Scientist: The target is a thioredoxin-like protein from Polychytrium aggregatum: MAEAFVKTTVESHTVVVFGKSHCPYTQKAKKLLADAGIKFHQVDLDTMDTGAAIQTFLETSTNLKGVPNVWVKDKHFGDDGDVEEQVQKDKSFFV

The starting antibody Fv, with each chain numbered sequentially, is: VH: QVQLVQSGAEVKKPGASVKVSCKASGYTFEDYTIVWVRQAPGQGLEWMGDLNVYRGRGFYSENFKGRVTMTRDTSTSTVYMELSSLRSEDTAVYYCARGVINSLLLDHWGQGTLVTVSS VL: DIQMTQSPSSLSASVGDRVTITCQASQDIYNQLSWYQQKPGKAPKLLIYYADRLEDGVPSRFSGSGSGQDYTLTISSLQPEDFATYYCLQMLNLPLTFGQGTKLEIK

Backbone model:
Amino acid sequence: MAEAFVKTTVESHTVVVFGKSHCPYTQKAKKLLADAGIKFHQVDLDTMDTGAAIQTFLETSTNLKGVPNVWVKDKHFGDDGDVEEQVQKDKSFFV
Amino acid sequence: QVQLVQSGAEVKKPGASVKVSCKASGYTFEDYTIVWVRQAPGQGLEWMGDLNVYRGRGFYSENFKGRVTMTRDTSTSTVYMELSSLRSEDTAVYYCARGVINSLLLDHWGQGTLVTVSS
Amino acid sequence: DIQMTQSPSSLSASVGDRVTITCQASQDIYNQLSWYQQKPGKAPKLLIYYADRLEDGVPSRFSGSGSGQDYTLTISSLQPEDFATYYCLQMLNLPLTFGQGTKLEIK
């Protein structure tokens, strides 16, 4: 259920941000992407009945604790720090 | 039983660097962030930055213009904050605090480290 | 950046008084606000989180309220040990920003 949701979601969008609606690091990642002109799909786990199960799947399958958990081109990418670094280096990676 | 124990007071000259340690105990070190907050004499609290302990990656306030670096040693459960190119206005008490993951709620604080910058 | 404006900057009150301290954010912060107490020479101590939730071990005379941009810390019956400086912190966005503090003096 959680695995299938993640797979479908990341296959449907170039950039996916799994986050929480009021997490400061999720907000940072979203602002970095928005300021760079990069479209992204947002999934706010705290607004979903299945959010805890999805977060557990993400944490165990990616070894990344917490949010944001960012996926690019159907592959796990990283957190807000990885977004910050990549936007500074070459934002065209996200297209 | 959560404790954050900081290194002792320091006196520095302008232009020097200081490295303050913060040793964590009583919890799983890598499950939380460590946030650094300073307080100049008679002044309020100022956020300096935070360290994702699991990733070993810091995010820093623009107010320090690349003068601050935060690192950790997982084998000793210790976080370090280094502030370079010290100025007299950097005289302050420096606190480490534990940030609850995803929210940065500062639920436990170290005792503080006074850094005095004088010629 | 989100600005936090605390008021008053200082106040004096008597033991037993009801005291209120306010913080105003420059934008909605969705209850992502915490309150801290700092006594002279000591580190801040968490009192209230998510605007209205009492931290374990904090006396029930402390309470928080508010929403949107406007938040309040209330001490229902002031005690001698409540002499301190109080800070709010917004936790919605980086950079984290504190209010400037409210110094509470007991008459």

Where does it sit?

Colleague: The structures and every effect on binding come from a model's predictions, not from measurements. I'll call antibody residues heavy or light, so unlabelled ones are the target's.

The site combines helices and loops. Light Y30, Q32 and L92 gather around H22. Heavy L104 covers P24 and Y25, light L94 lies against Y25 and K28, and heavy D50 hydrogen-bonds to Y25. Heavy D31, Y54, I101 and N102 meet the loop from N63 to V67, while heavy R55 and R57 form salt bridges with D79 and D82. This design is our first baseline.

Scientist: What does heavy L104M do?

Colleague: Predicted binding is weaker, so the baseline stays. In CDR-H3, methionine rests against P24 and Y25 just as leucine does, and light L94 even gains contact with P24. The contacts don't explain the decline.

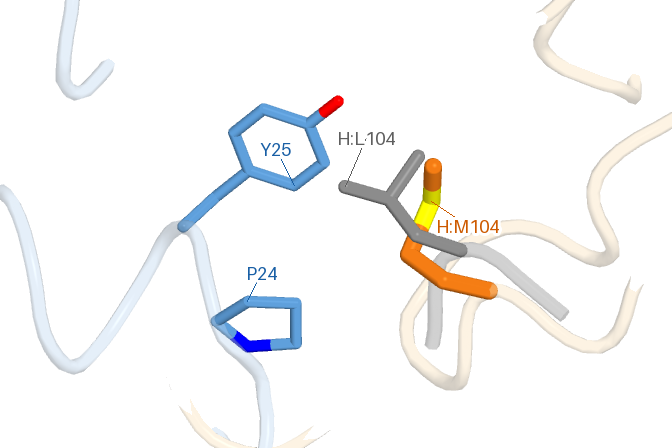
Heavy L104M beside target P24 and Y25, with the old side chain gray, the new one orange and target residues blue. In every panel, a dashed line is a polar contact in that particular model; the text counts only contacts that most of the models share.

Scientist: How about heavy F59W + heavy N102Y?

Colleague: That mutant is far less likely to bind, by the model, and is dropped. In the baseline, heavy F59 in CDR-H2 lies against K28 and E84, and heavy N102 in CDR-H3 hydrogen-bonds to the V67 backbone. The mutant can't be placed reliably, so its contacts are unknown. Both side chains grow, and crowding is a plausible cause.

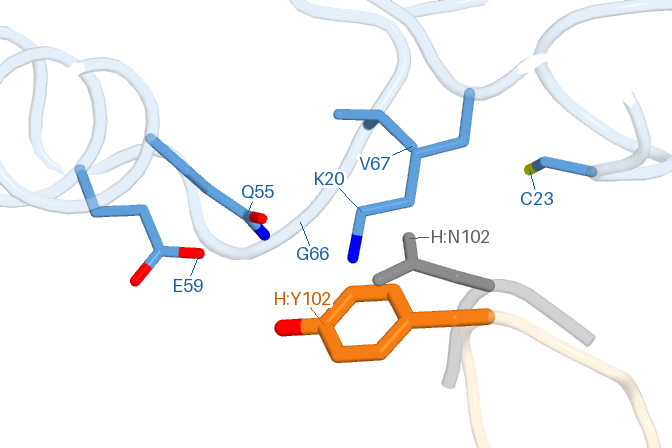
Heavy N102Y overlaid on the baseline's pose, near target K20, Q55, G66 and V67.

Scientist: And heavy Y54F + heavy R57Q + heavy F59W, all in CDR-H2?

Colleague: The combination is computed to be very unfavorable, and the baseline holds. Phenylalanine lacks the hydroxyl of heavy Y54, a residue that hydrogen-bonds to the N63 backbone. Glutamine lacks the charge that pairs heavy R57 with D79 and D82, and tryptophan adds bulk beside K28. With no dependable structure, I can't divide the blame.

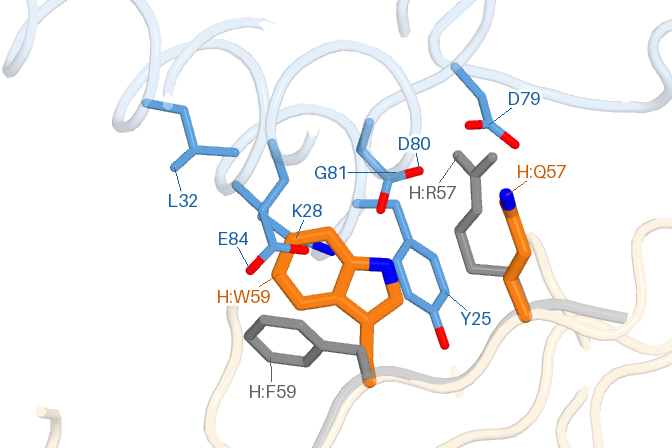
Heavy R57Q + heavy F59W overlaid on the baseline's pose, near target K28, D79, G81 and E84.

Scientist: What happens with heavy N102A + heavy S103P + light N93F?

Colleague: Predicted binding is much weaker, so none is kept. Alanine has no polar side chain to offer the V67 backbone. Heavy S103 only grazes P24, and light N93 in CDR-L3 grazes P24 and Q27. Proline could distort CDR-H3 and phenylalanine could crowd the interface, but the mutant's position is too uncertain to tell.

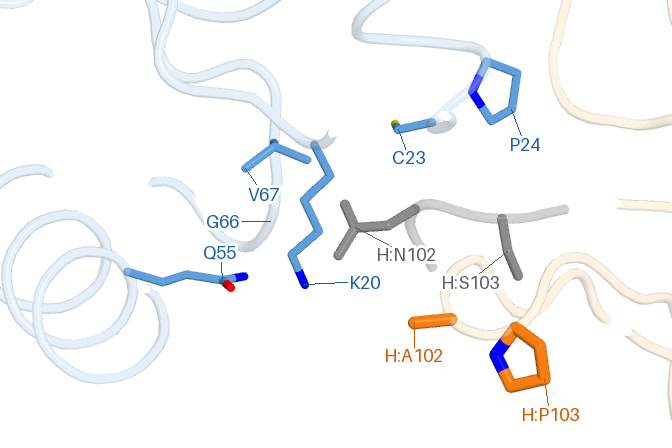
Heavy N102A + heavy S103P overlaid on the baseline's pose, near target P24, G66 and V67.

Scientist: Next is heavy Y54K + heavy F59W + light L94P.

Colleague: By the model, it is much less likely to bind, and the baseline is unchanged. No trustworthy arrangement emerges. Lysine brings positive charge near K65, and proline replaces the leucine lying against Y25 and K28. Every mutant with heavy F59W has fared badly, though always with other mutations that could be responsible.

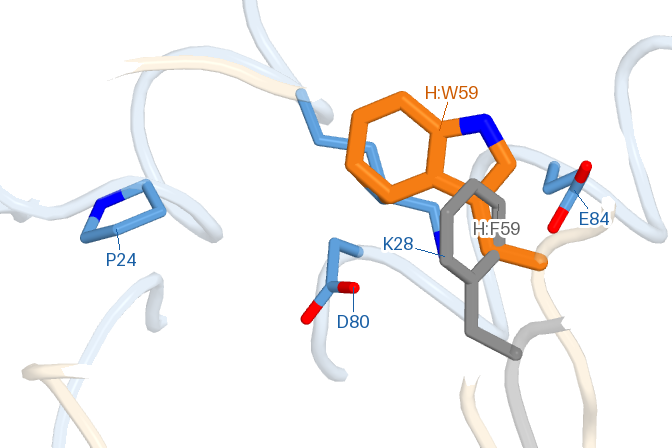
Heavy F59W with target P24, K28, D80 and E84.

Scientist: What about heavy N102D alone?

Colleague: Predicted binding is stronger, and this becomes the baseline. Aspartate keeps asparagine's contact with V67, including the backbone hydrogen bond. It adds a salt bridge with K20, a hydrogen bond to Q55 and contact with G66. Nearby, heavy Y54 settles against N63 and K65, and heavy I101 against G66. The likely lesson is that a side chain of nearly the same shape preserves the fit while its new charge complements a lysine.

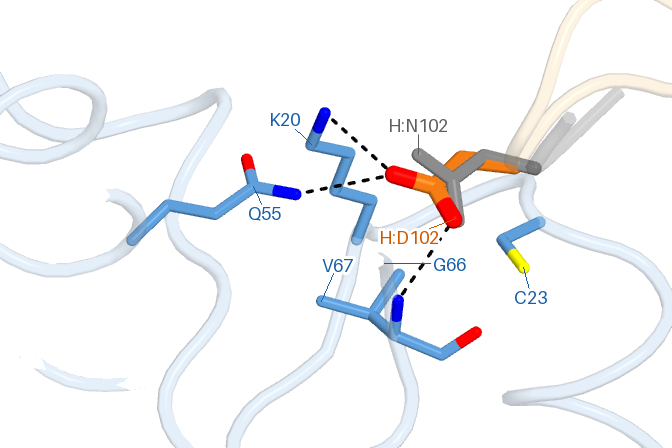
Heavy N102D among target K20, C23, Q55, G66 and V67.

Scientist: From there, heavy I101K + light M91F?

Colleague: The pair is computed to be favorable, and both are carried forward. Heavy 101 trades isoleucine's contact with K65 and G66 for a salt bridge with E59, an acid that lysine's long side chain can reach. Light 91, in CDR-L3, only brushes H22 and P24 before and after. The salt bridge is the visible gain, but this mutant doesn't separate the two effects.

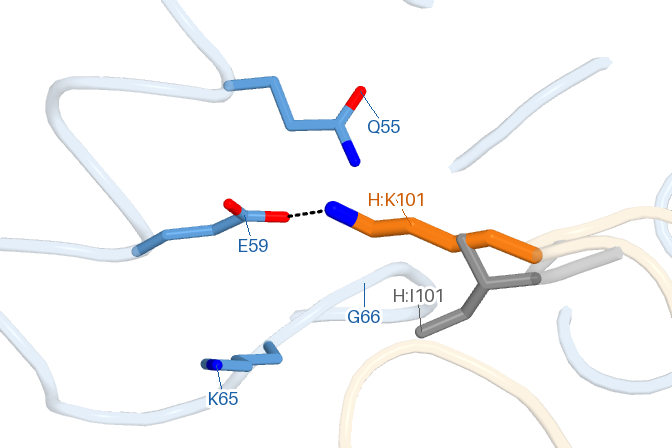
Heavy I101K with target Q55, E59, K65 and G66.

Scientist: How does heavy D31S + heavy N52G + heavy S103A fare?

Colleague: Its predicted binding is far weaker, so we keep the baseline. Serine can't reproduce the salt bridge from heavy D31, in CDR-H1, to K65. Heavy N52 and heavy S103 make only glancing contact with D79 and P24 respectively, although they might help shape their loops. The model finds no convincing placement, so these remain possibilities.

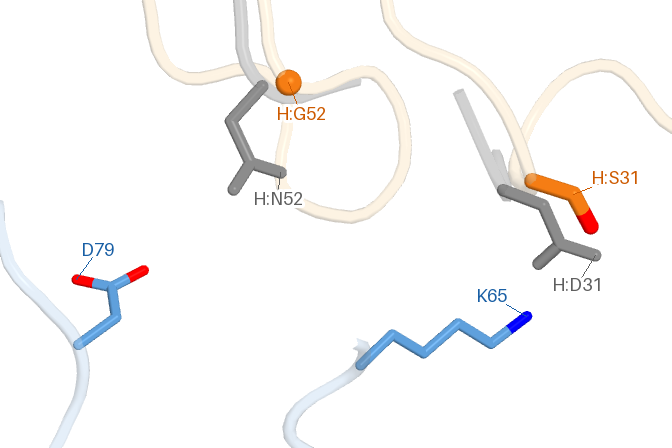
Heavy D31S + heavy N52G overlaid on the baseline's pose, near target K65 and D79.

Scientist: And heavy E30T + heavy Y54H + heavy L104G?

Colleague: This mutant is more likely to bind, by the model, and is the new baseline. Heavy E30 has no lasting target contact, whereas threonine hydrogen-bonds to K65. Histidine, also a polar ring, preserves tyrosine's hydrogen bond to the N63 backbone and its contact with K65. Glycine gives up leucine's hold on P24 and Y25, but heavy T33 now meets Y25 and light L94 meets P24. Neighbors may be compensating for the lost side chain, though no single mutation can be credited.

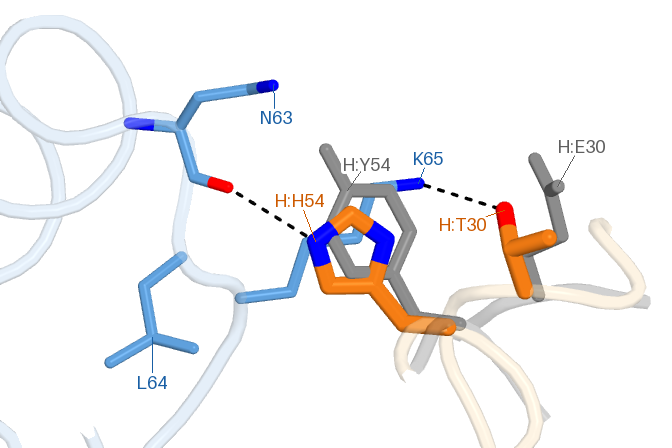
Heavy Y54H + heavy E30T beside target N63, L64 and K65.

Scientist: What comes of heavy D50S + heavy R57N?

Colleague: It is computed to be strongly unfavorable and isn't kept. In the baseline, heavy D50 touches and hydrogen-bonds to Y25, while heavy R57 lies along G81 and pairs with D79, D82 and now E85. Both replacements are shorter and neutral, so they probably can't sustain those interactions. The mutant's structure is too doubtful to confirm it.

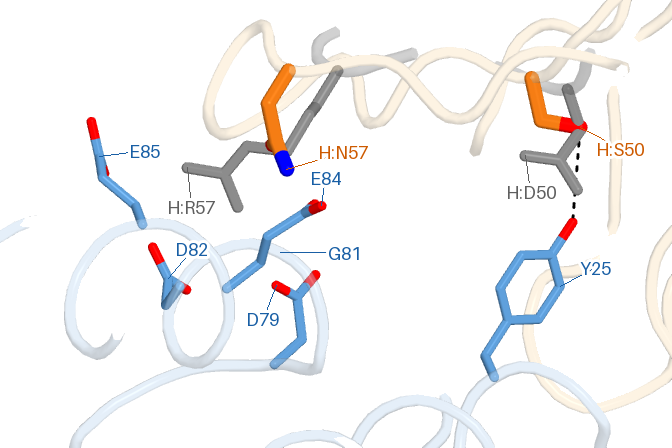
Heavy R57N + heavy D50S with target Y25, D79, G81, D82 and E85.

Scientist: Then heavy T30P + heavy D31S + heavy D50N?

Colleague: Predicted binding falls sharply, and the baseline stands. The CDR-H1 mutations remove the hydroxyl and the charge that engage K65. Asparagine at heavy 50 might still hydrogen-bond to Y25, but there is no reliable complex in which to check. Losing the grip on K65 is one reasonable explanation.

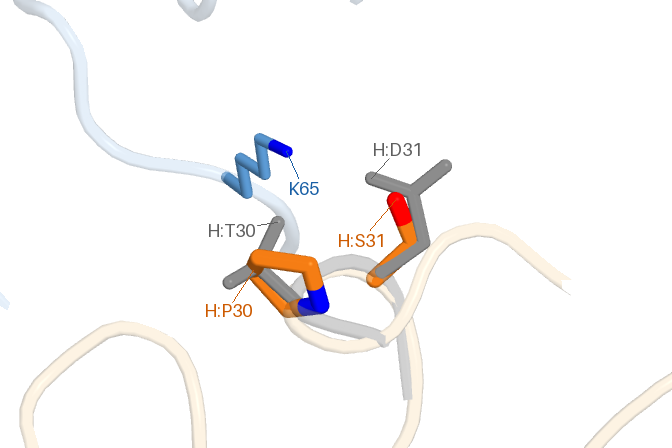
Heavy D31S + heavy T30P overlaid on the baseline's pose, near target K65.

Scientist: What does heavy D102F do?

Colleague: The model makes it far less likely to bind, so aspartate stays. This mutation alone leaves the antibody without a credible position on the target. Phenylalanine's ring can neither pair with K20 nor hydrogen-bond to Q55 or the V67 backbone. I infer that this spot suits a compact polar group, ideally an acid, which also fits the poor showing of the mutants carrying tyrosine or alanine here.

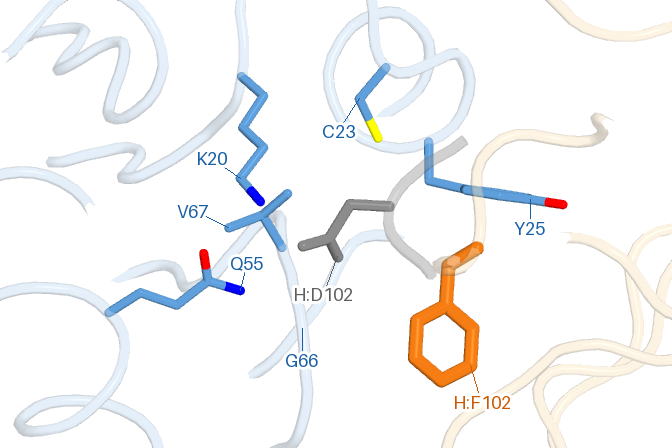
Heavy D102F overlaid on the baseline's pose, among target K20, Q55, G66 and V67.

Scientist: And heavy R57A?

Colleague: Predicted binding is weaker, and arginine is retained. Alanine makes no sustained contact, losing the salt bridges with D79, D82 and E85 and the fit against G81. A long, positive side chain appears to suit this acidic patch.

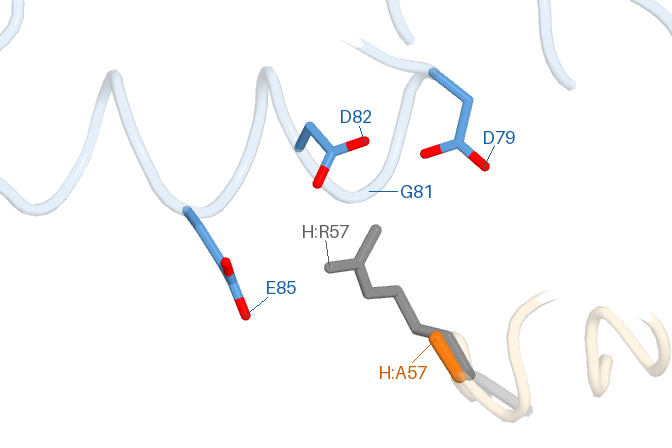
Heavy R57A facing target D79, G81, D82 and E85.

Scientist: How about heavy D31K + heavy T33L?

Colleague: That pair is computed to be highly unfavorable, leaving the baseline in place. Leucine touches Y25 as threonine does, but lysine at heavy 31 loses the salt bridge with K65 and finds no steady partner. The hydrogen bonds from heavy T30 to K65 and from heavy H54 to the N63 backbone also disappear. Repulsion between the lysines may unsettle this loop, although a cost from leucine can't be excluded.

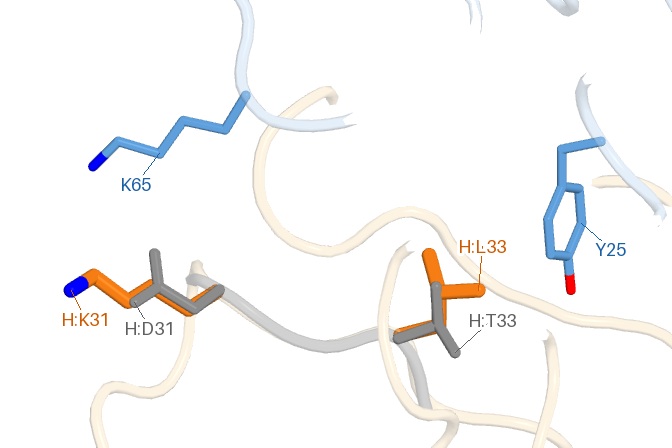
Heavy T33L + heavy D31K with target Y25 and K65.

Scientist: And light F91N?

Colleague: It is less likely to bind, by the model, so phenylalanine stays. Either residue only skims H22 and P24, yet with asparagine, heavy T33 loses contact with Y25. The effect may be indirect, with a large hydrophobic side chain supporting the loops where the heavy and light chains meet.

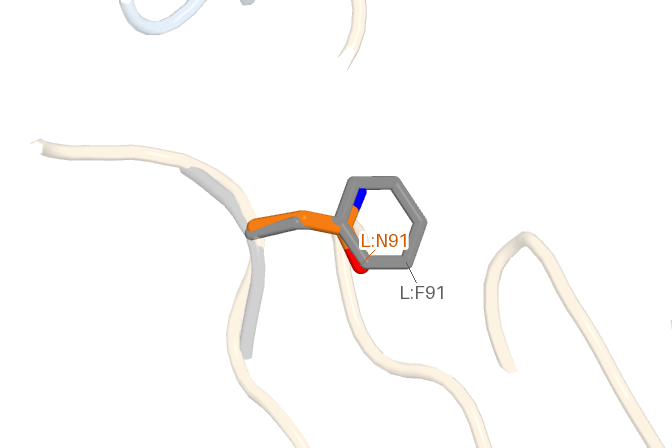
Light F91N, with no target residue close enough to be drawn.

Scientist: Which design is best overall?

Colleague: The one with heavy E30T + heavy Y54H + heavy I101K + heavy N102D + heavy L104G + light M91F. Its predicted binding is far stronger than the start's, and the model is confident in its interface. Its sequence is: VH: QVQLVQSGAEVKKPGASVKVSCKASGYTFTDYTIVWVRQAPGQGLEWMGDLNVHRGRGFYSENFKGRVTMTRDTSTSTVYMELSSLRSEDTAVYYCARGVKDSGLLDHWGQGTLVTVSS VL: DIQMTQSPSSLSASVGDRVTITCQASQDIYNQLSWYQQKPGKAPKLLIYYADRLEDGVPSRFSGSGSGQDYTLTISSLQPEDFATYYCLQFLNLPLTFGQGTKLEIK

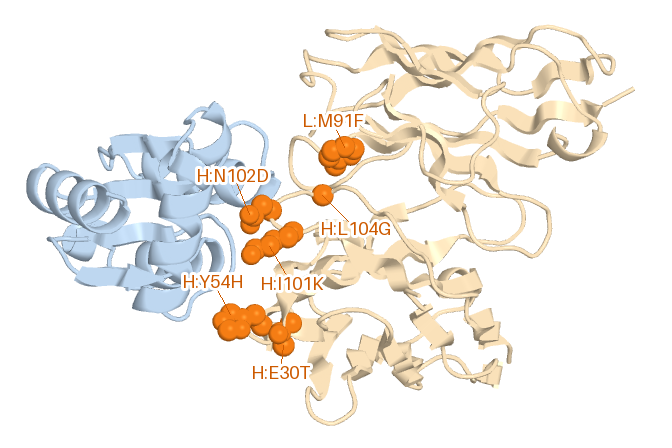
The final complex, with the target pale blue, the antibody pale orange and side chains that differ from the start as orange spheres.

Scientist: So what does this target want from a binder?

Colleague: The predictions favor matching its charges locally. The clearest cases are a short acid at heavy 102, for K20, Q55 and the V67 backbone, and arginine at heavy 57, for D79, D82 and E85. Single mutations also support phenylalanine over asparagine at light 91.

With less direct evidence, they favor lysine at heavy 101 for E59, and threonine and aspartate at heavy 30 and 31 for K65. A hydrogen-bonding ring at heavy 54 serves the N63 backbone, and aspartate at heavy 50 serves Y25. Heavy R55 and the light residues around H22 remain in contact but are untested.

The predictions disfavor a bulky ring at heavy 102, stripping the arginine from heavy 57, and methionine at heavy 104, where glycine is tolerated alongside other mutations. Tryptophan at heavy 59, lysine at heavy 31 and new prolines in the CDRs are also suspect, though they appear only in combinations.